User: A tryptophan sits among aspartates in a loop of this target, a pyocin S6 family toxin immunity protein from the Pseudomonas syringae group. I have an 81-residue minibinder to go with it.
Target: MAERHRNTVEVIFLSISGFYSDSWDDSLQYEGDITQELEPGVLAAMGWASMQHVPPDEHILTADQVKAVMKILGDPVRNDLVYYIGASVKRIPLPS
Starting binder: MEDLFEQIQNLTKFFYHQFNPLKAKGSGDNSEYIKEMEIIIEKFINLLSELVENNISDEEAFEKAMELKEEFIEILEKAKQ

This is the structural model for those sequences.
């Protein structure tokens, strides 16, 4: 039986994550949410035509992609991390 | 406040961070474990679809997601031996 929507809207956004390259430590070391303003530049850096073409999995960034995306975000590249990017969903409350 | 919805989605990052290096090594002794982990990830992706479509509550989805994580960790530990 379908549930009614919560009083929210879903917004799809890109999220970038960084983990230590050594395999014994699996804790998240970096997380950056891509704002909708920055989204077109990040999509272009990844070679994706639109958000609809982003697969549901997490994608490892190449060194060149890390440089491009982190420049867009204004954050330093950490050479001790492996970076992943993927689509996430957030719920935004509807105005009351 | 911590959002169960966000916590569930963050498991995607955990699954792929653990899975991608094992898949990159290829088959060998880990081929069956790789297949099992792929099935768990597929189940998790289907769970996320249900959650986003509001076909499951956040609490029920979180319980199922943690079960999948537990199963994934068991297989992961065997694969790392």
């Amino acid at each position: 039986m379908a549930e009614r929507h919560r009083n929210t809207v879903e917004v799809i956004f890109l999220s970038i994550s960084g983990f230590y390259s050594d395999s014994w430590d699996d804790s998240l070391q970096y997380e950056g949410d891509i704002t909708q303003e920055l989204e077109p530049g990040v999509l272009a850096a990844m070679g994706w035509a639109s958000m609809q073409h982003v697969p549901p999995d997490e994608h490892i960034l190449t060194a060149d992609q890390v440089k491009a995306v982190m420049k867009i975000l204004g954050d330093p590249v950490r050479n001790d991390l492996v970076y992943y990017i993927g689509a996430s969903v957030k719920r935004i409350p509807l105005p009351s | 406040m911590e959002d169960l919805f966000e916590q569930i989605q963050n498991l995607t990052k955990f699954f792929y961070h653990q899975f991608n290096p094992l898949k990159a090594k290829g088959s060998g002794d880990n081929s069956e474990y790789i297949k099992e982990m792929e099935i768990i990830i597929e189940k998790f992706i289907n769970l996320l679809s249900e959650l986003v479509e509001n076909n499951i509550s956040d609490e029920e989805a979180f319980e199922k997601a943690m079960e999948l994580k537990e199963e994934f960790i068991e297989i992961l530990e065997k694969a790392k031996q």

Expert: Every structure and outcome here is computed, and none rests on a binding measurement. Each mutant is compared with the parent, the best binder so far. The starting binder has no reliable placement on the target.

User: What does N20Y/K80R do?

Expert: It is predicted to stabilize the complex and becomes the parent. The binder now settles into a defined position. Y20, in its first helix, lies against target Y84 and hydrogen-bonds to the backbone of target E58, while R80, in its third, bonds to the backbone of target S23. Tyrosine offers both a broad ring and a hydroxyl, but either change could be responsible.

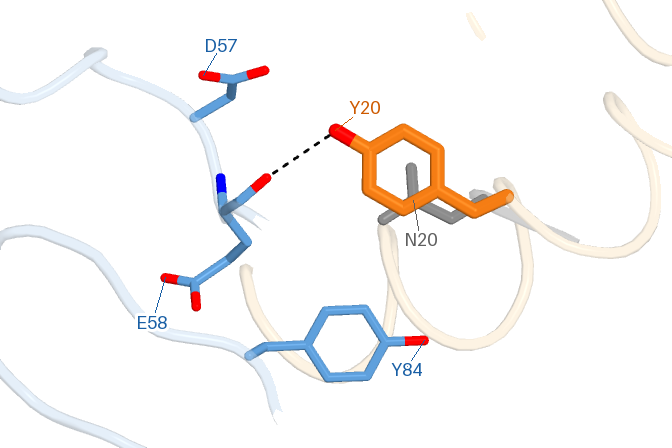
N20Y near target D57, E58 and Y84, with the old side chain gray, the new one orange and target residues blue. The close-ups each come from a single predicted structure, whose polar contacts are dashed; the discussion ignores those that don't recur across predictions.

User: And K13N/Y16H/V52M?

Expert: This mutant comes out far behind in the prediction. In the parent's first helix, K13 hydrogen-bonds to target S15 and rests on S17 and F19, and Y16 covers target D57 and E58. V52, in the second helix, meets target V89. The mutant has no dependable placement, and the blame cannot be divided.

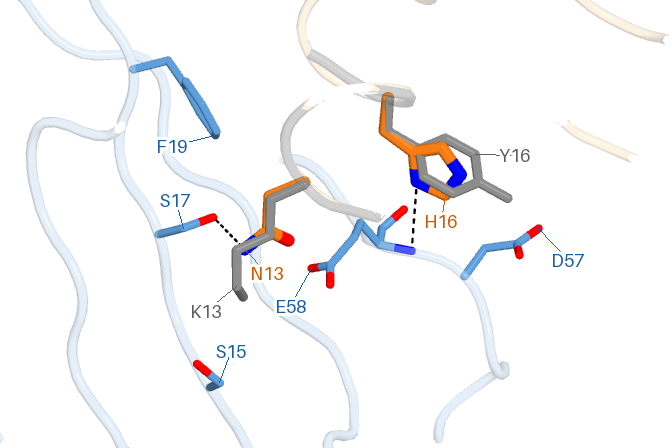
Y16H and K13N with target S15, S17, F19, D57 and E58.

User: How about Q9L/K13L/R80A?

Expert: It is predicted to impair binding severely, leaving no settled arrangement. The parent's Q9, in the first helix, hydrogen-bonds to the backbone of target V89. None of the new side chains can form the hydrogen bonds made by Q9, K13 and R80, which may explain the loss.

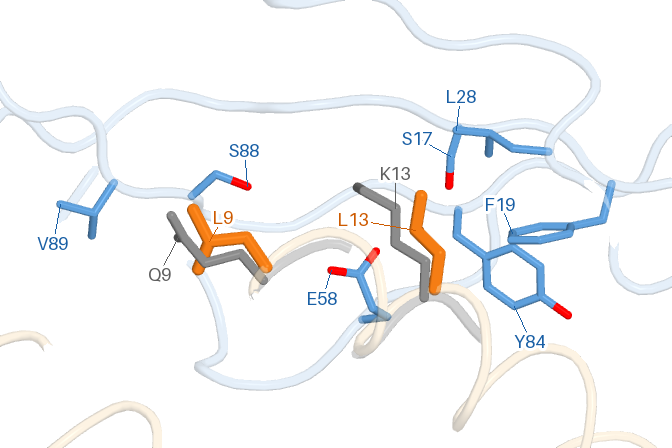
K13L and Q9L overlaid on the parent's pose, near target S17, F19, S88 and V89.

User: What happens with F14D/Y16R?

Expert: The prediction is about level, so the parent stays. F14, in the first helix, lies against target D26, whereas D14 finds no lasting partner. R16 forms a salt bridge with target E58 and a hydrogen bond to the backbone of A87. The binder sits differently, however, so these contacts may not transfer to the parent's arrangement.

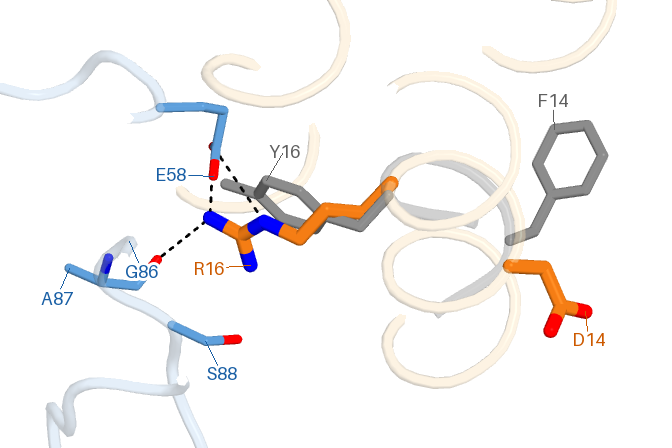
Y16R and F14D, with the old binder overlaid on the new pose, near target E58, G86, A87 and S88.

User: What about N10D?

Expert: The modelled interface is essentially unchanged, and the change is not kept. N10, in the first helix, only grazes target E31, and D10 makes no consistent contact. Binder K13 gains a salt bridge with that glutamate, to no net benefit.

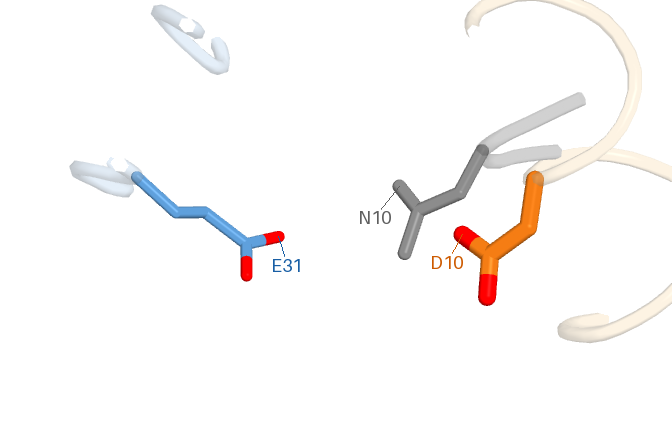
N10D beside target E31.

User: And Y16K/R80I?

Expert: That pair is expected to hurt, and the binder's position becomes uncertain. It removes the ring lying on target D57 and E58 and the side chain that bonds to target S23. A positive charge might seem suited to those acids, but it does not make up for whatever is lost here.

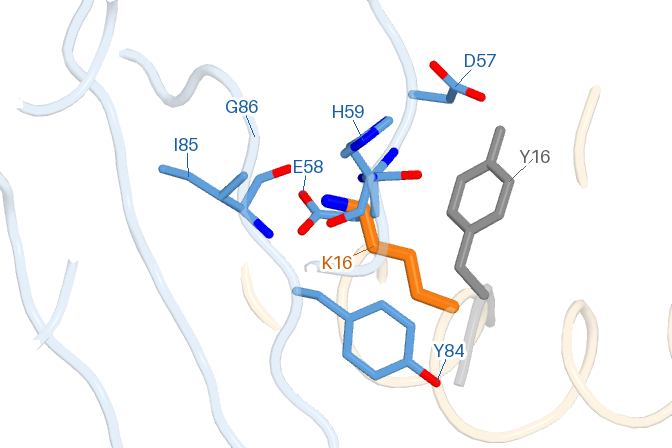
Y16K overlaid on the parent's pose, near target D57, E58 and Y84.

User: How does K13F/F14L/R80K fare?

Expert: The modelled interface deteriorates sharply, with no reliable placement left. Phenylalanine cannot supply binder K13's hydrogen bond to target S15, leucine replaces the ring against target D26, and lysine keeps R80's charge without its forked hydrogen-bonding tip. Any of these could matter.

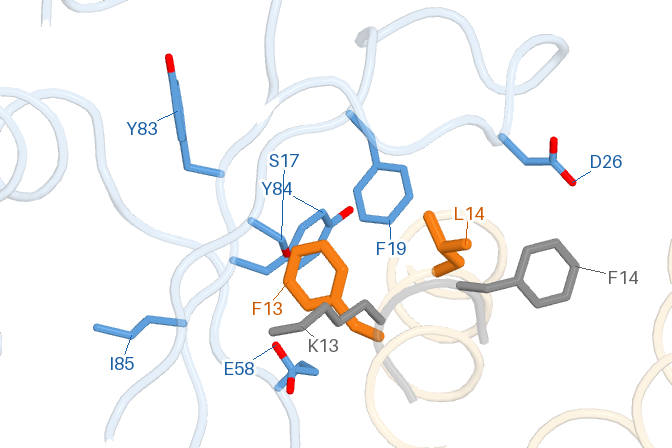
K13F and F14L overlaid on the parent's pose, near target S17, F19, D26 and Y84.

User: What about H17M/R80H?

Expert: It is predicted to destabilize the complex, which loses its defined arrangement. The parent's H17, in the first helix, nestles against target F19 and Y84 and hydrogen-bonds to the latter. Methionine probably cannot imitate that polar ring, though shortening R80 may also contribute.

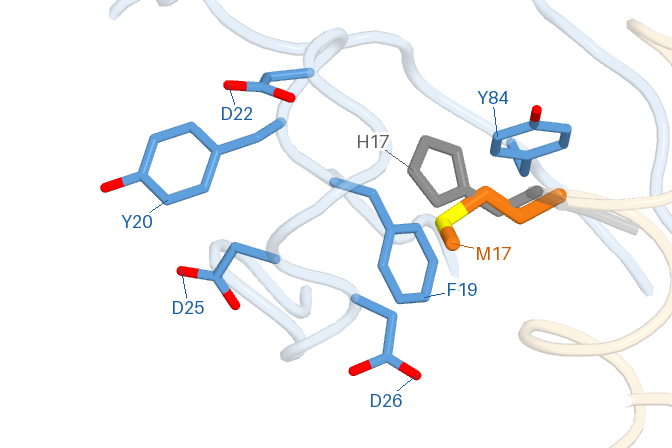
H17M among target F19, Y20, D22, D26 and Y84.

User: And Y20F/D58P?

Expert: This comes out behind in the prediction and cannot be placed with confidence. Binder F20 lacks the hydroxyl that reaches the backbone of target E58. Binder D58, in the third helix, gives up its salt bridge with target R91 on becoming proline. The two losses cannot be weighed separately.

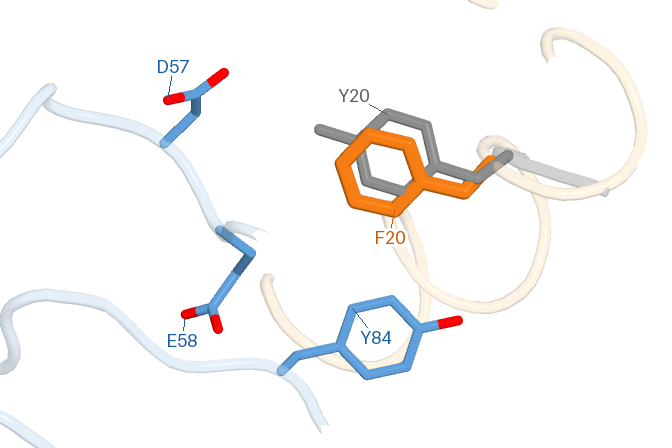
Y20F with target D57, E58 and Y84.

User: What does Y16P/D58P do?

Expert: It is expected to hurt badly, and no clear pose survives. The ring against target D57 and E58 goes, as does the acid facing target R91. Proline also lacks a backbone NH, so it may disturb the binder's first helix at position 16.

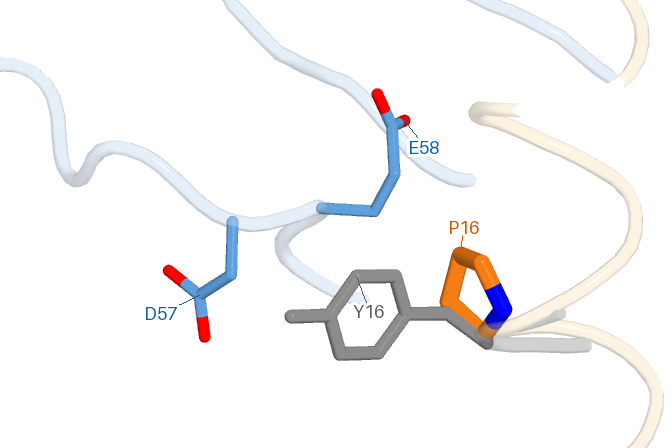
Y16P overlaid on the parent's pose, beside target D57 and E58.

User: How about E6R/K13D/L51F?

Expert: The prediction puts it far behind, without a settled position. In the parent, E6 in the first helix has no lasting contact and L51 in the second only brushes target R91. That casts suspicion on losing K13's contacts with target S15, S17 and F19. Every mutant replacing this lysine falls far behind, although each carries other changes too.

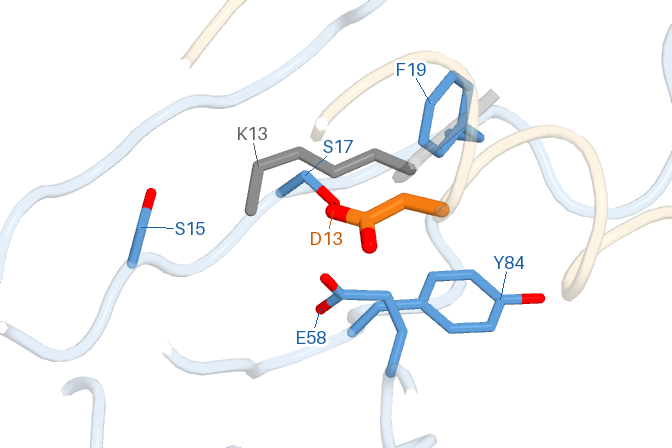
K13D with target S15, S17, F19, E58 and Y84.

User: And N10L/Q18L/L76V?

Expert: The modelled interface improves greatly, making this the parent. In the first helix, Q18's hydrogen bond to the backbone of target S23 gives way to L18 lying against target W24. V76, in the third helix, reaches the same tryptophan, where L76 had no stable contact. L10 only skims target L28 and E31, and binder F14 now meets target F19. Covering the large tryptophan ring with nonpolar side chains is a plausible explanation, though no change is isolated.

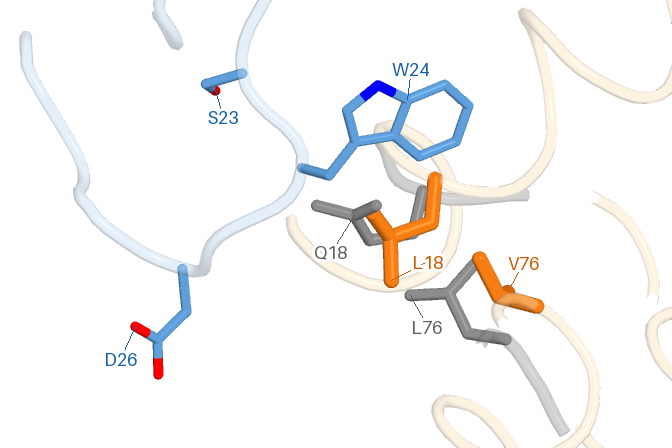
Q18L and L76V around target S23, W24 and D26.

User: What about P21M?

Expert: It is predicted to improve binding and is carried forward. P21, in the first helix, hardly reaches target W24, while the longer, flexible methionine lies along D22, S23 and W24. Binder K25 also meets W24 and binder D58 gains a hydrogen bond to target H5, although binder H17 loses one to S23. This single change probably helps by covering more of the loop, and removing proline may also steady the helix.

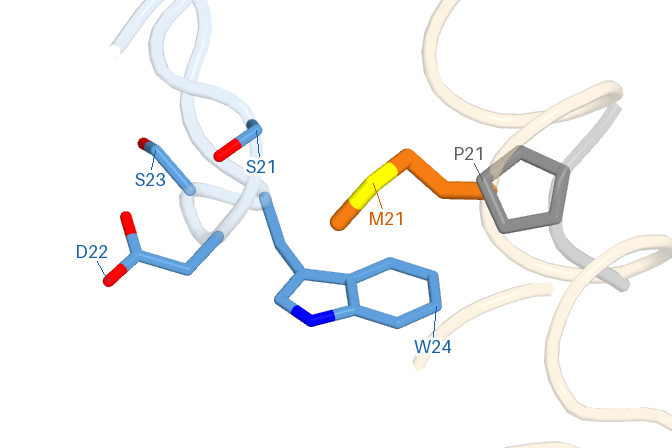
P21M beside target S21, D22, S23 and W24.

User: How does L18T/V52W/N55F fare?

Expert: It is predicted to destabilize the complex, so the parent stays. Binder T18 loses leucine's contact with target W24. W52 reaches target P56 as well as V89, while F55, in a binder loop, loses asparagine's faint touch on target A2. Binder F5 and K13 also shed contacts, though K25 gains a salt bridge with target D22. Uncovering W24 is a likely cost, but the added bulk could share the blame.

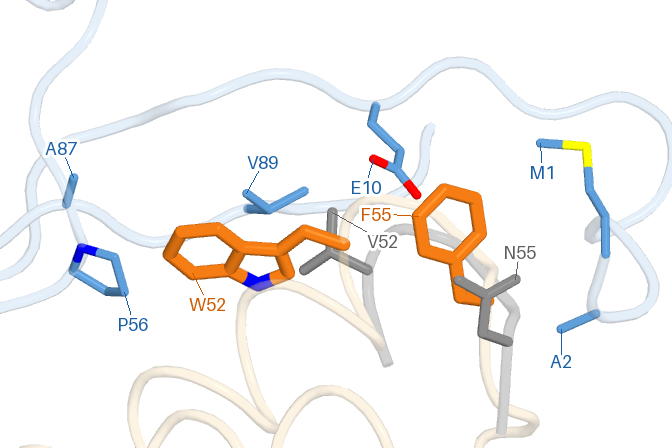
V52W and N55F near target M1, A2, P56 and V89.

User: And F5L?

Expert: It makes little difference in the prediction and is not kept. F5, in the first helix, spans target V89, K90 and R91, whereas L5 holds only V89. Binder D58 loses its salt bridge with R91, but the backbone of binder L51 gains a hydrogen bond to it and binder Q9 meets target S88. These shifts may roughly cancel.

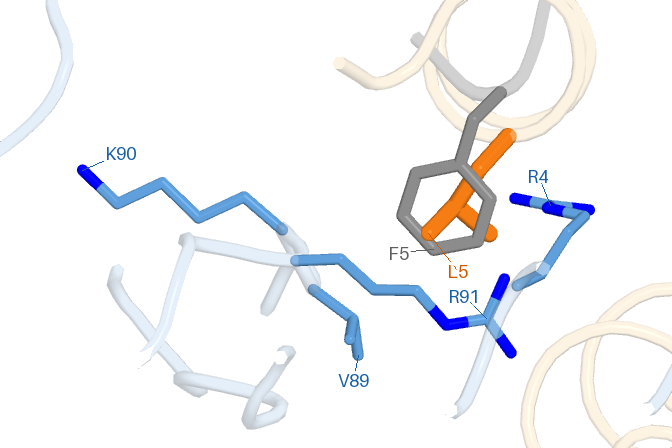
F5L with target R4, V89, K90 and R91.

User: What does E2K/F14Q/V52L do?

Expert: It comes out ahead in the prediction and becomes the parent. In the binder's opening loop, K2 forms a salt bridge with target E31, where E2 had no regular partner. Q14 keeps phenylalanine's contact with target F19 and D26 and adds a hydrogen bond to the D26 backbone. L52 rests on target V89 as valine did. Binder L10, L18 and Y20 also gain packing. The new polar pairings plausibly suit this acidic surface, but the credit cannot be assigned.

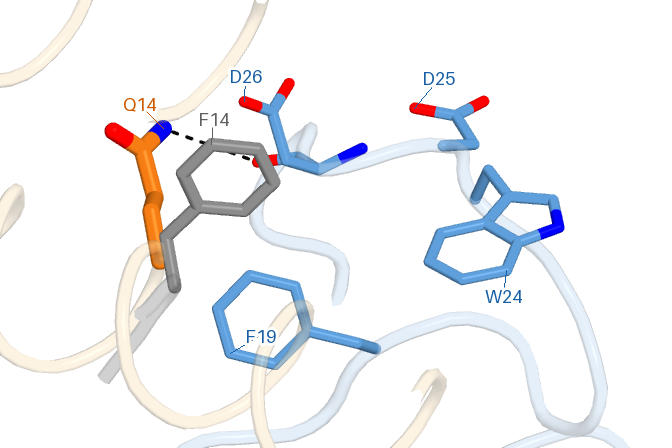
F14Q with target F19, W24, D25 and D26.

User: How about F5L/I45Y?

Expert: The prediction is about even, and the parent stays. Y45, in the second helix, hydrogen-bonds to the backbone of target P56, where isoleucine had no consistent contact. L5 keeps target V89 and R91 but lets go of K90. Binder K2 and K69 lose their salt bridges with target E31 and D26, perhaps offsetting the gain.

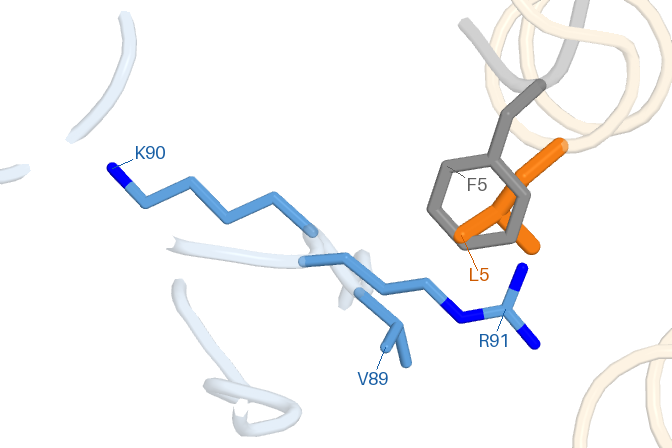
F5L beside target V89, K90 and R91.

User: Which design is best overall, and what does this target want?

Expert: The best carries N20Y/K80R, N10L/Q18L/L76V, P21M and E2K/F14Q/V52L. It comes out far ahead of the start, with a confidently predicted interface.
Final binder: MKDLFEQIQLLTKQFYHLFYMLKAKGSGDNSEYIKEMEIIIEKFINLLSELLENNISDEEAFEKAMELKEEFIEIVEKARQ

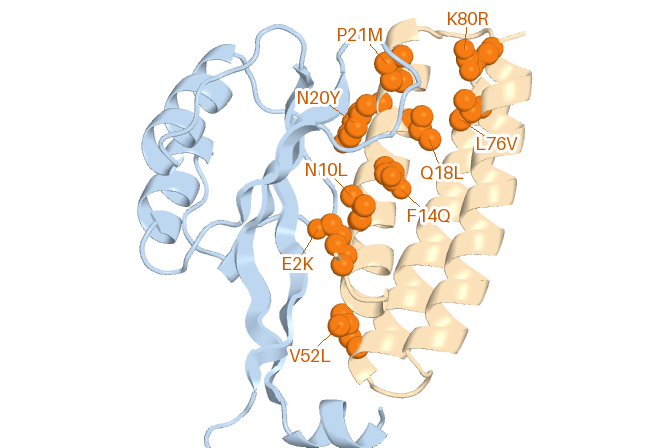
The final complex, with the target pale blue, the binder pale orange and the side chains that differ from the start as orange spheres.

The predictions favor nonpolar cover around target W24, supplied by binder L18, M21, L22 and V76, with R80 lying alongside. Methionine at 21 has the most direct support, since it helps on its own.

Along the first helix, they favor side chains that both pack and make polar contacts: Q9 at target V89, K13 at target S15, S17, F19 and E58, Q14 at target F19 and D26, H17 at target F19 and Y84, and Y20 at target E58 and Y84. Binder Y16 adds a ring against target D57 and E58.

Around this core, the favored design matches charges, with binder K2, K25 and K69 facing target E31, D22 and D26, and binder D58 facing target R91. Nonpolar side chains at binder positions 5 and 52 cover target V89, and leucine does about as well as phenylalanine at 5.

The predictions argue against replacing binder K13 or R80, stripping the hydrogen-bonding groups from H17 or Y20, putting proline at 16 or 58, and trading L18 for a small polar residue. These cautions come from combined changes, so each is an inference.